# Reading an antibody interface on an anti-anti-sigma factor

The target, an anti-anti-sigma factor from Desulfoluna: MQYEVEHNDTVAIVTLTGSVTIEHAAELKELLNRVLTEATEVVVNMGNITHLDLAGIQLFCAACRSAEGGGTRLLPKLTGSEVIPAALMEAGFNRRDTCAEQRCETCFWKGDVS

The starting antibody Fv: VH: QVQLQESGAEVMKPGASVKISCKATGYTFIFNYMEWMKQRPGGGLEYIGEIYPVFGPTYYNEKFKGKATFTADTSSNTAYMQLSSLTSEDSAVYYCARETNDDSYWGQGTTLTVSS VL: DIELTQSPATLSVTPGDSVSLSCRASQSVFKLLHWYQQKSHEPPRLLIKYASTLVSGIPSRFSGSGSGTDFTLSINSVETEDFGMYFCGQDLGLPDTFGGGTKLEIK

Predicted starting complex, target first:
């Protein structure tokens, strides 16, 4: 997993490249925790992710819930990625109720469709 | 080669509903989002929202909530946008589009005219 | 919503002139600003992605620069096929938004 962070006082962009998997979970968790203290809106550019597993999927859900509790938004940018939708479907995130079962009131993966 | 083929022009009366189709070929339809845009005469582009066919709609612009509804038929690789309770303000060209990191692909546009 | 303001609204030039089109964002979009060309009765065509990356198949006379809030599309030696509308668009924040456009027309 490689990453770049660009930010100002209010918005940060985290660009992730390569594998976002269980082997990188601690690094990803530390990165997201740090960035969520540095900005009020964090956009994760996922277009260069080549592999995503269940650990990565769940870590973003946990980070999104943590951000909501701290008054920060964590949002995906999925442009150009076939890997992300395919991984979500394989992990059983192919329906809206999957986010509800993980007790994630703000669904990082589904956006705001109210 | 990526192609998006929209349904033909529509002339509708106020209060009606219309459903615009966008048939996709040349890429994996179910794993790629599709965007919808509105362009009124005079040129301004407005983003309506997006759908991931495998999951359903993922975003509606606040201006279009209650107006637009996205669906997709994964067996026919066709996305749909329904516009309800039509008014003259809905008269526009509507595009489906797919953005990638390297390029963009747009349907030819569907002209909707709403007149009494 | 992130507002994009394009200037000038209309730019009248002779083929062979070099021109610059401006797009300003109401808040930083970093490099997530894209340029499109639209000719009459056609959908938009992407020219520049991520402020400065030329899309494959687009002539090298097109270039983009800028980051944050101020962006420029440049056309070196305008050709007759270049006349039409030019839009900037951002996809940092939802909803995605577009500028009002610059019309490039023959003098």

Residues marked HC or LC belong to the binder's heavy or light chain, numbered sequentially along each; all others are the target's. Every structure and outcome here is computed, not measured.

At the start, HC CDR-H1 and CDR-H2 cover a helical patch formed by Glu82, Pro85, Ala86, Leu88 and Met89, and reach Leu78, Thr79, Asn94 and Lys110. The LC lies across strands bearing Glu6, His7, Val11, Ile13, Val43 and Lys77. Each mutant is made from the current lead, the best design so far, and compared with it.

## 1. LC Leu32→Tyr

For LC Leu32→Tyr, the model expects binding to rise sharply. Leucine at this CDR-L1 position rests against Ile13 and Lys77. Tyrosine keeps that packing and hydrogen-bonds to Asn45, while the LC Asp91 backbone gains a bond to Lys77. A ring with a polar tip seems well suited to this mixed surface. The mutant becomes the current lead.

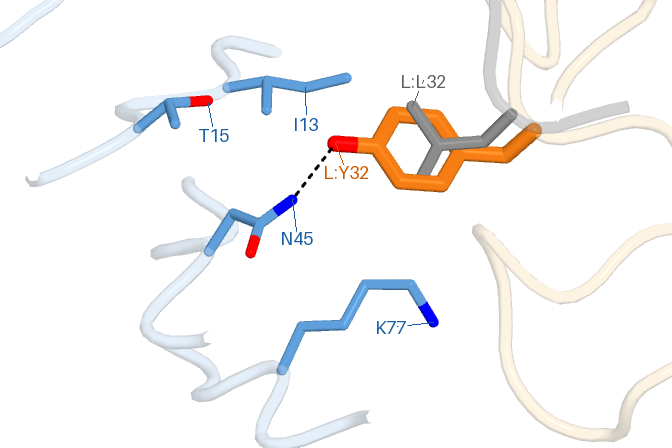
LC Leu32→Tyr, with the old side chain gray, the new one orange, and target Ile13, Thr15, Asn45 and Lys77 blue. Throughout, dashed lines are the polar contacts of just the one model drawn; the description keeps to bonds found in a majority of the models.

## 2. HC Thr28→Arg, LC Ser28→Asp

With HC Thr28→Arg and LC Ser28→Asp introduced, predicted affinity falls. Both original residues only graze the target. The arginine forms a salt bridge with Glu82 and the aspartate a hydrogen bond to Asn8, but CDR-H2 loses its packing against Lys110. Exposed polar bonds compete with water and may not repay that loss.

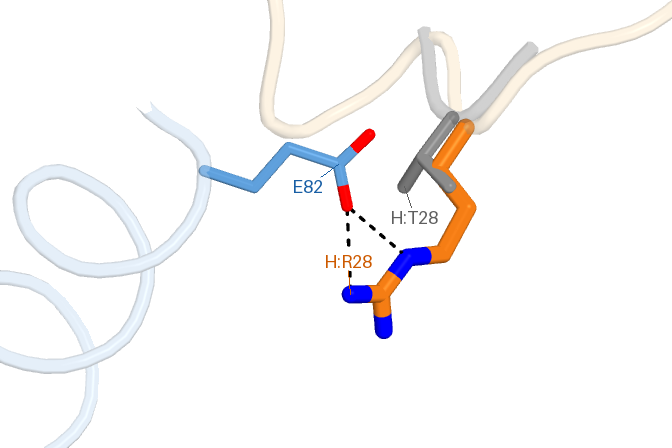
HC Thr28→Arg beside Glu82.

## 3. HC Asn32→His, Val54→Leu, Pro57→Ser

With HC Asn32→His, Val54→Leu and Pro57→Ser, the binding outlook is likely neutral. Histidine preserves the hydrogen bond to Glu82, leucine extends valine's contact with Met89 to Pro85 and Asn94, and serine trades packing on Val113 for a bond to the Lys110 backbone. Losses at HC Tyr52, Thr58 and Tyr60 may offset these gains. The lead stands.

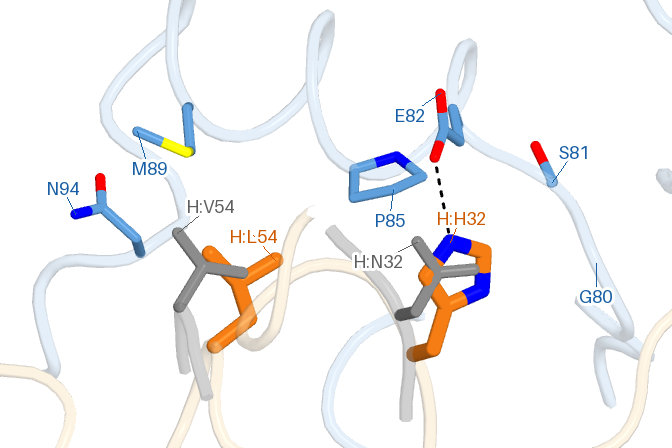
HC Val54→Leu and Asn32→His near Glu82, Pro85, Met89 and Asn94.

## 4. HC Asn32→Arg, Val54→Ile; LC Phe30→Leu

With HC Asn32→Arg, HC Val54→Ile and LC Phe30→Leu in place, the target is predicted to be engaged far worse than by the current lead. The mutant cannot be placed reliably. Leucine may cover Glu6, His7, Val11 and Ile13 less fully than the ring does, but the HC replacements, facing Glu82 and Met89, could equally be responsible.

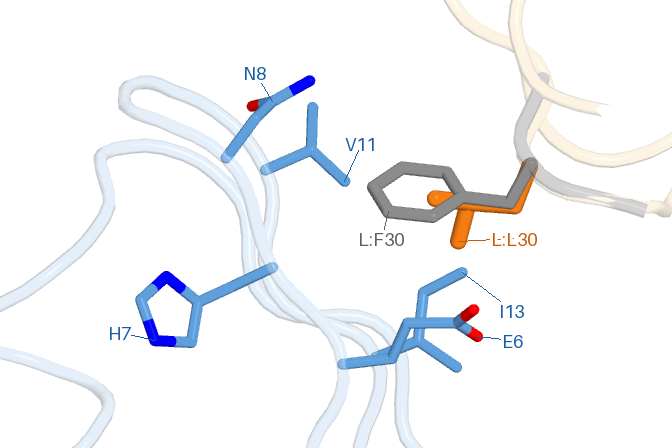
LC Phe30→Leu laid onto the lead's pose, near Glu6, His7, Val11 and Ile13.

## 5. HC Asn32→Ala, Asn101→Tyr

For HC Asn32→Ala with Asn101→Tyr, predicted binding points steeply downward. Alanine still touches Glu82 but cannot hydrogen-bond to it. Tyrosine turns a glancing CDR-H3 contact into packing on Gly47 and Asn48, while CDR-H2 loses contact with Phe93 and Lys110. The bulky ring may shift the binder, though neither replacement is tested alone.

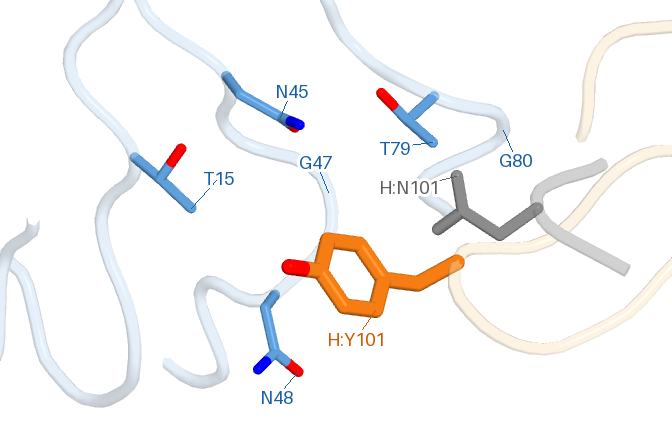
HC Asn101→Tyr near Gly47, Asn48, Thr79 and Gly80.

## 6. LC Asp91→Asn, Leu92→Thr

The replacements LC Asp91→Asn and Leu92→Thr bring a large predicted decline, and no dependable complex emerges. In the lead, these CDR-L3 residues form a salt bridge with Lys77 and pack against Ile13 and Val43. Removing both charge and hydrophobic bulk probably weakens the hold on the strands.

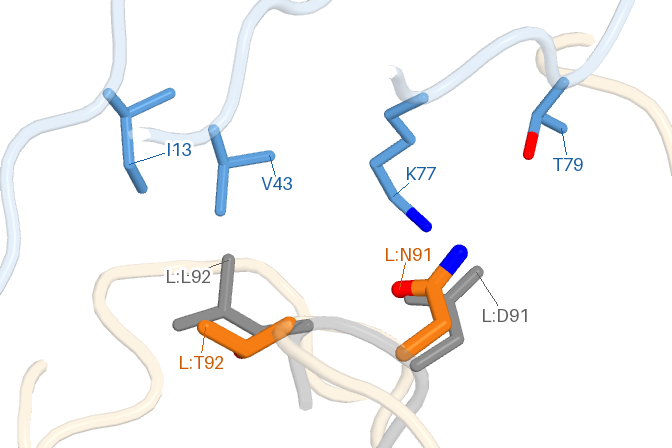
LC Asp91→Asn and Leu92→Thr laid onto the lead's pose, near Ile13, Val43 and Lys77.

## 7. LC Tyr32→Asn

For LC Tyr32→Asn, the model expects binding to fall sharply and finds no convincing placement. Asparagine can hydrogen-bond, but is probably too short to reach Asn45 and too polar to pack well on Ile13 and Lys77. Together with mutant 1, this suggests that the position needs bulk and benefits further from a distant hydroxyl.

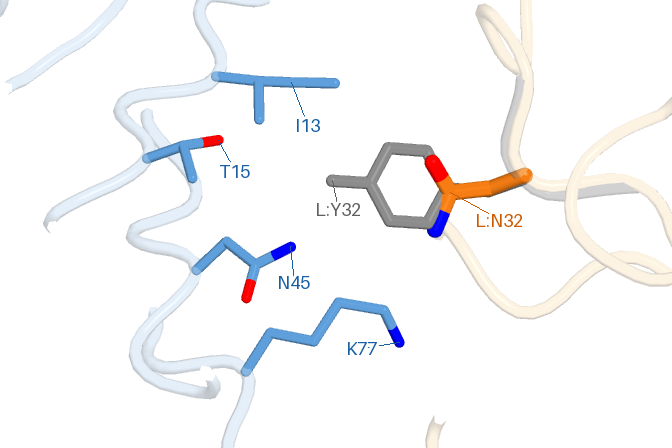
LC Tyr32→Asn laid onto the lead's pose, near Ile13, Asn45 and Lys77.

## 8. HC Tyr33→Phe, Glu99→Lys; LC Ser28→Leu

With HC Tyr33→Phe, HC Glu99→Lys and LC Ser28→Leu introduced, computed affinity drops steeply, and the binding geometry becomes uncertain. The original residues merely brush Thr79, Gly80 or Asn8, so their contacts do not explain this. The charge reversal might disturb the antibody's own loops.

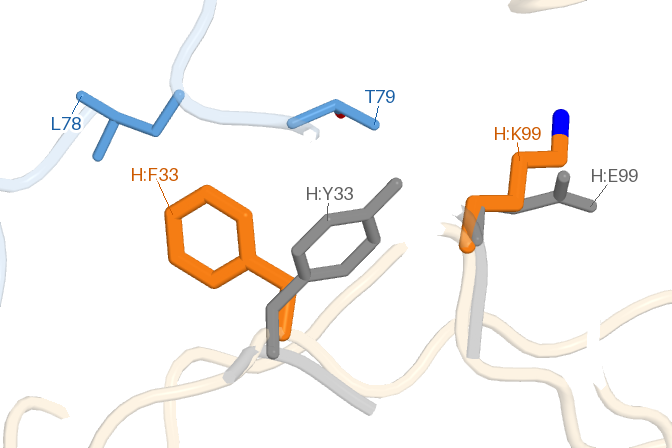
HC Glu99→Lys and Tyr33→Phe near Leu78 and Thr79.

## 9. HC Asn32→His, Tyr52→Phe, Val54→Leu

With HC Asn32→His, Tyr52→Phe and Val54→Leu, the predicted outlook is strongly negative. Locally little seems amiss: histidine bonds to Glu82, phenylalanine keeps Leu78 and Pro85, and leucine broadens its contact as in mutant 3. Elsewhere, HC packing on Phe93 and Lys110 disappears, as does the LC Asp91 salt bridge, perhaps reflecting a shift of the whole binder.

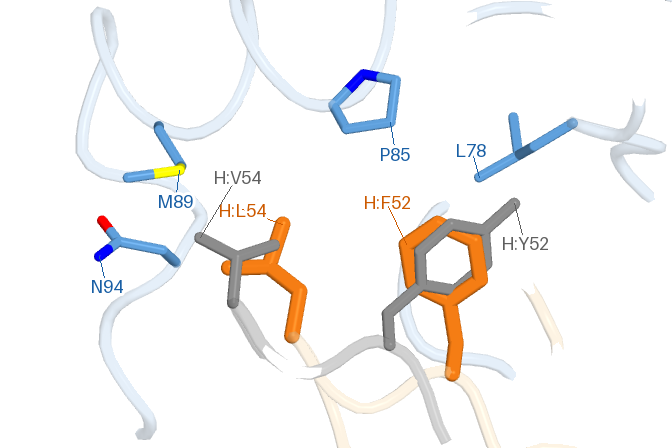
HC Val54→Leu and Tyr52→Phe near Leu78, Pro85, Met89 and Asn94.

## 10. HC Thr100→Asp

With HC Thr100→Asp in place, the target is expected to be engaged about as well as by the current lead. Threonine skims Thr79, and aspartate skims Gly80. This CDR-H3 position seems too peripheral for the added charge to matter, and the lead is unchanged.

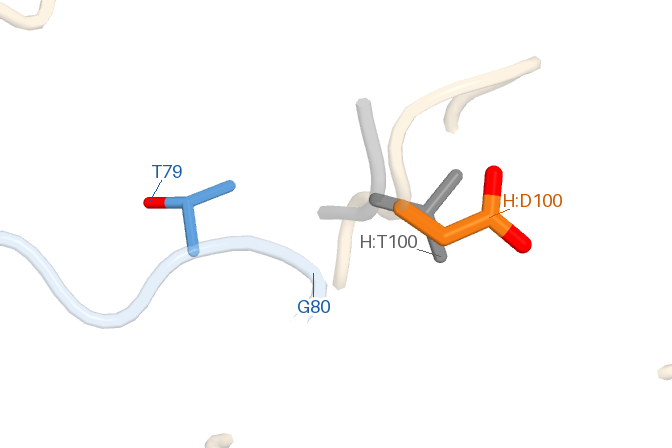
HC Thr100→Asp beside Thr79 and Gly80.

## 11. HC Phe55→Tyr, LC Phe30→Tyr

For HC Phe55→Tyr with LC Phe30→Tyr, the predicted direction is sharply downward, with no trustworthy structure. In the lead, HC Phe55 nestles among Leu88, Phe93, Asn94 and Lys110, and LC Phe30 covers the strands around Val11. An added hydroxyl could be crowded or lack a partner at either site.

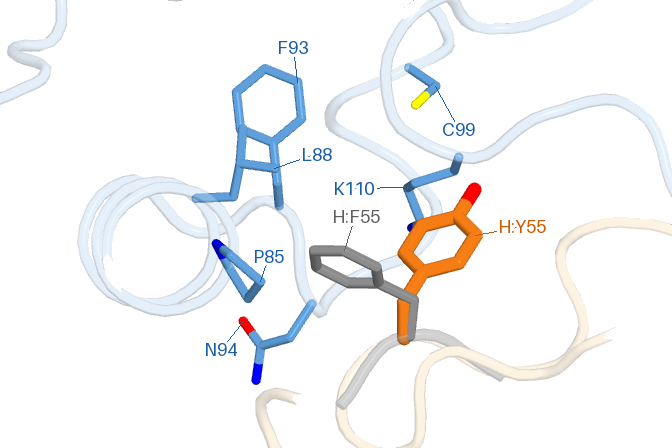
HC Phe55→Tyr laid onto the lead's pose, near Leu88, Phe93, Asn94 and Lys110.

## 12. LC Gly93→Leu, Leu94→Lys

Making LC Gly93→Leu and Leu94→Lys gives a predicted improvement. Neither CDR-L3 position previously holds a steady contact. The new leucine packs against Glu41, while the lysine has no consistent partner. Extra packing or a stiffer loop without glycine could account for the gain. Both replacements enter the current lead.

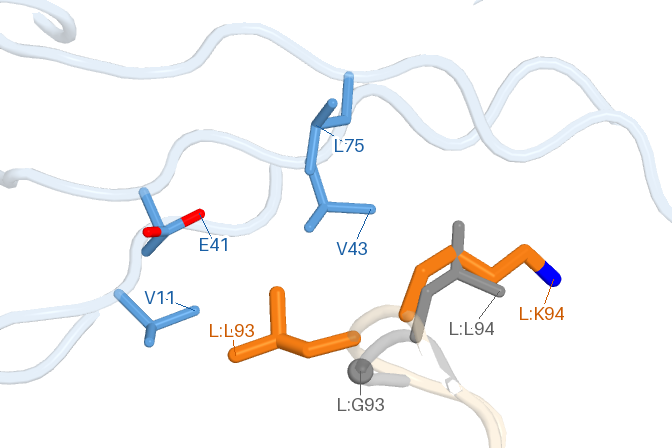
LC Gly93→Leu and Leu94→Lys near Val11, Glu41 and Val43.

## 13. HC Asn32→His, Tyr52→Phe, Thr100→Asp

For HC Asn32→His, Tyr52→Phe and Thr100→Asp, the model expects binding to hold, so the lead stays. Histidine retains Glu82, phenylalanine keeps Pro85 but releases Leu78, and aspartate remains marginal. The LC Asp91 salt bridge is lost again, which suggests that its loss alone does not explain mutant 9.

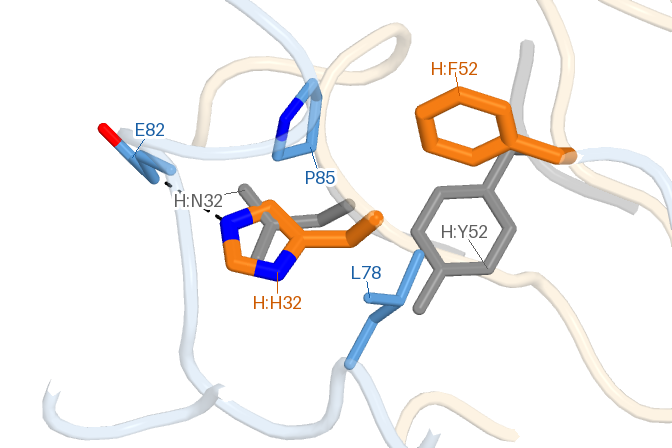
HC Tyr52→Phe and Asn32→His near Leu78, Glu82 and Pro85.

## 14. HC Val54→Leu, Pro57→Ser, Asn101→Leu

With HC Val54→Leu, Pro57→Ser and Asn101→Leu introduced, predicted affinity rises. HC Leu54 spreads from Met89 to Pro85, Leu88 and Asn94, serine settles against Lys110, and HC Leu101 moves that position's contact from Thr79 to Gly47. HC Phe55 gains Trp109, HC Tyr59 gains Asp112, and HC Thr58 pairs backbone to backbone with Ser114, though HC Asn32 loses its bond to Glu82.

The CDR-H2 pair also appears in the neutral mutant 3, so the benefit seems to depend on context. All three replacements are carried forward.

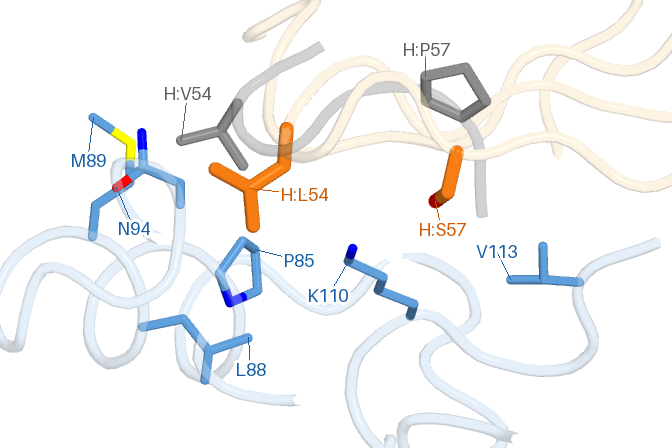
HC Val54→Leu and Pro57→Ser near Pro85, Leu88, Met89, Asn94 and Lys110.

## 15. HC Leu54→Trp, Ser57→Asp, Tyr59→Ile

With HC Leu54→Trp, Ser57→Asp and Tyr59→Ile, the modelled outlook is very unfavorable. Tryptophan retains only Met89, aspartate touches Lys110 without forming a salt bridge, and isoleucine gives up tyrosine's packing on Asp112 and Ser114. HC Phe55 loses Trp109 and Lys110, and the HC Thr58 backbone bond breaks. The oversized ring may lift CDR-H2 away, but its effect is not isolated.

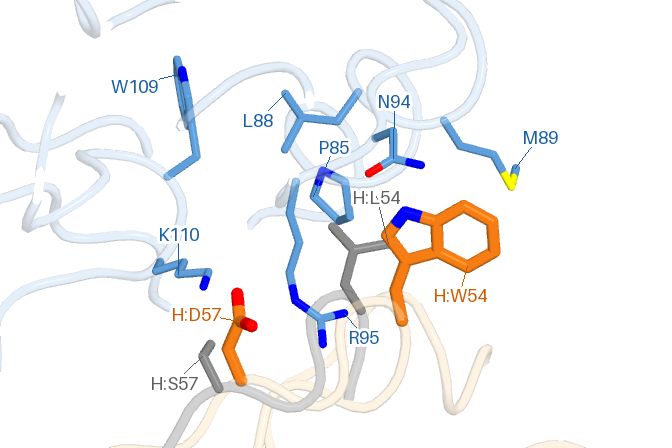
HC Leu54→Trp and Ser57→Asp near Pro85, Met89, Trp109 and Lys110.

## 16. HC Phe55→Ser, LC Lys94→Leu

With HC Phe55→Ser and LC Lys94→Leu in place, predicted engagement is much poorer than for the current lead. Serine keeps Lys110 but leaves Leu88, Asn94 and Trp109. Leucine loses the contact that lysine makes with Asp112 in this lead, and HC bonds to Ser114 vanish. The missing ring is a plausible main cause, although the reversion may contribute.

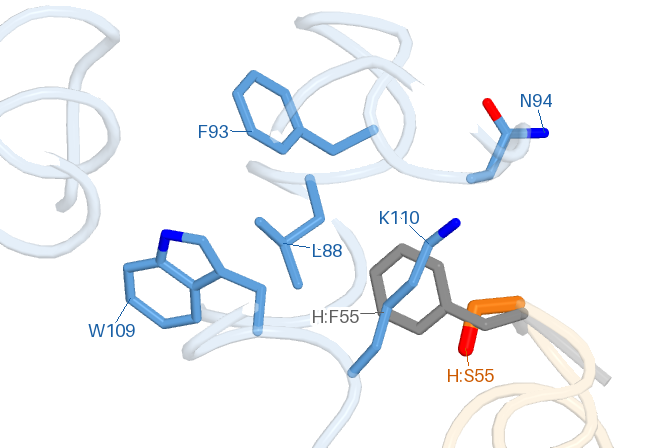
HC Phe55→Ser near Leu88, Asn94, Trp109 and Lys110.

## 17. HC Phe31→Leu, LC Phe30→Tyr

For HC Phe31→Leu with LC Phe30→Tyr, expected binding moves downward. Leucine touches the same helical residues as phenylalanine, though probably over less area. Tyrosine swaps packing on Val11 for hydrogen bonds to the Asn8 and Val11 backbones, and LC Leu92 loses its backbone bond to Lys77. New polar contacts with Glu82 apparently fail to compensate.

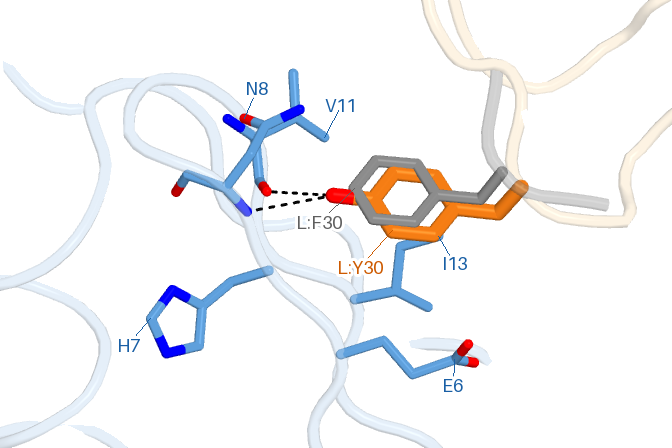
LC Phe30→Tyr near Glu6, His7, Asn8, Val11 and Ile13.

## What this target wants

The best design is mutant 14, with a confidently modelled interface and far better predicted binding than the start. It carries LC Leu32→Tyr, Gly93→Leu and Leu94→Lys, plus HC Val54→Leu, Pro57→Ser and Asn101→Leu.

Its sequence: VH: QVQLQESGAEVMKPGASVKISCKATGYTFIFNYMEWMKQRPGGGLEYIGEIYPLFGSTYYNEKFKGKATFTADTSSNTAYMQLSSLTSEDSAVYYCARETLDDSYWGQGTTLTVSS VL: DIELTQSPATLSVTPGDSVSLSCRASQSVFKYLHWYQQKSHEPPRLLIKYASTLVSGIPSRFSGSGSGTDFTLSINSVETEDFGMYFCGQDLLKPDTFGGGTKLEIK

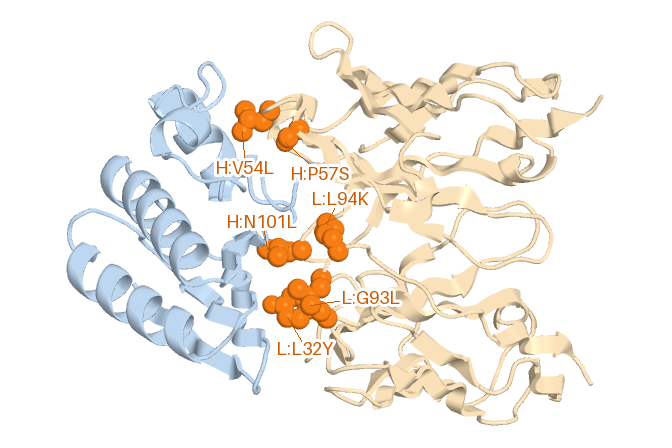
The final complex, with the target pale blue, the binder pale orange and side chains that differ from the start as orange spheres.

On the strands, the predictions most clearly favor tyrosine at LC 32, packing on Ile13 and Lys77 while bonding to Asn45. They also support keeping LC Phe30 over Val11 and Ile13, and the LC Asp91 and Leu92 pair beside Lys77. LC Leu93 and Lys94 are favored together, although the leucine has no steady contact in the final model.

On the helical side, they favor well-fitted hydrophobic residues: HC Phe31 and Leu54 over Pro85 and Met89, and HC Phe55 against Leu88 and Trp109. HC Ser57, Thr58 and Tyr59 follow the target's tail from Lys110 to Ser114, and HC Leu101 meets Gly47. Most of this evidence comes from combined replacements, so individual preferences remain tentative.

The predictions argue against shrinking the interface aromatics, adding hydroxyls to the contacting phenylalanines, or using very bulky rings at HC 54 and 101. Extra polar bonds to Glu82 or Asn8 appear to be a poor exchange for close packing.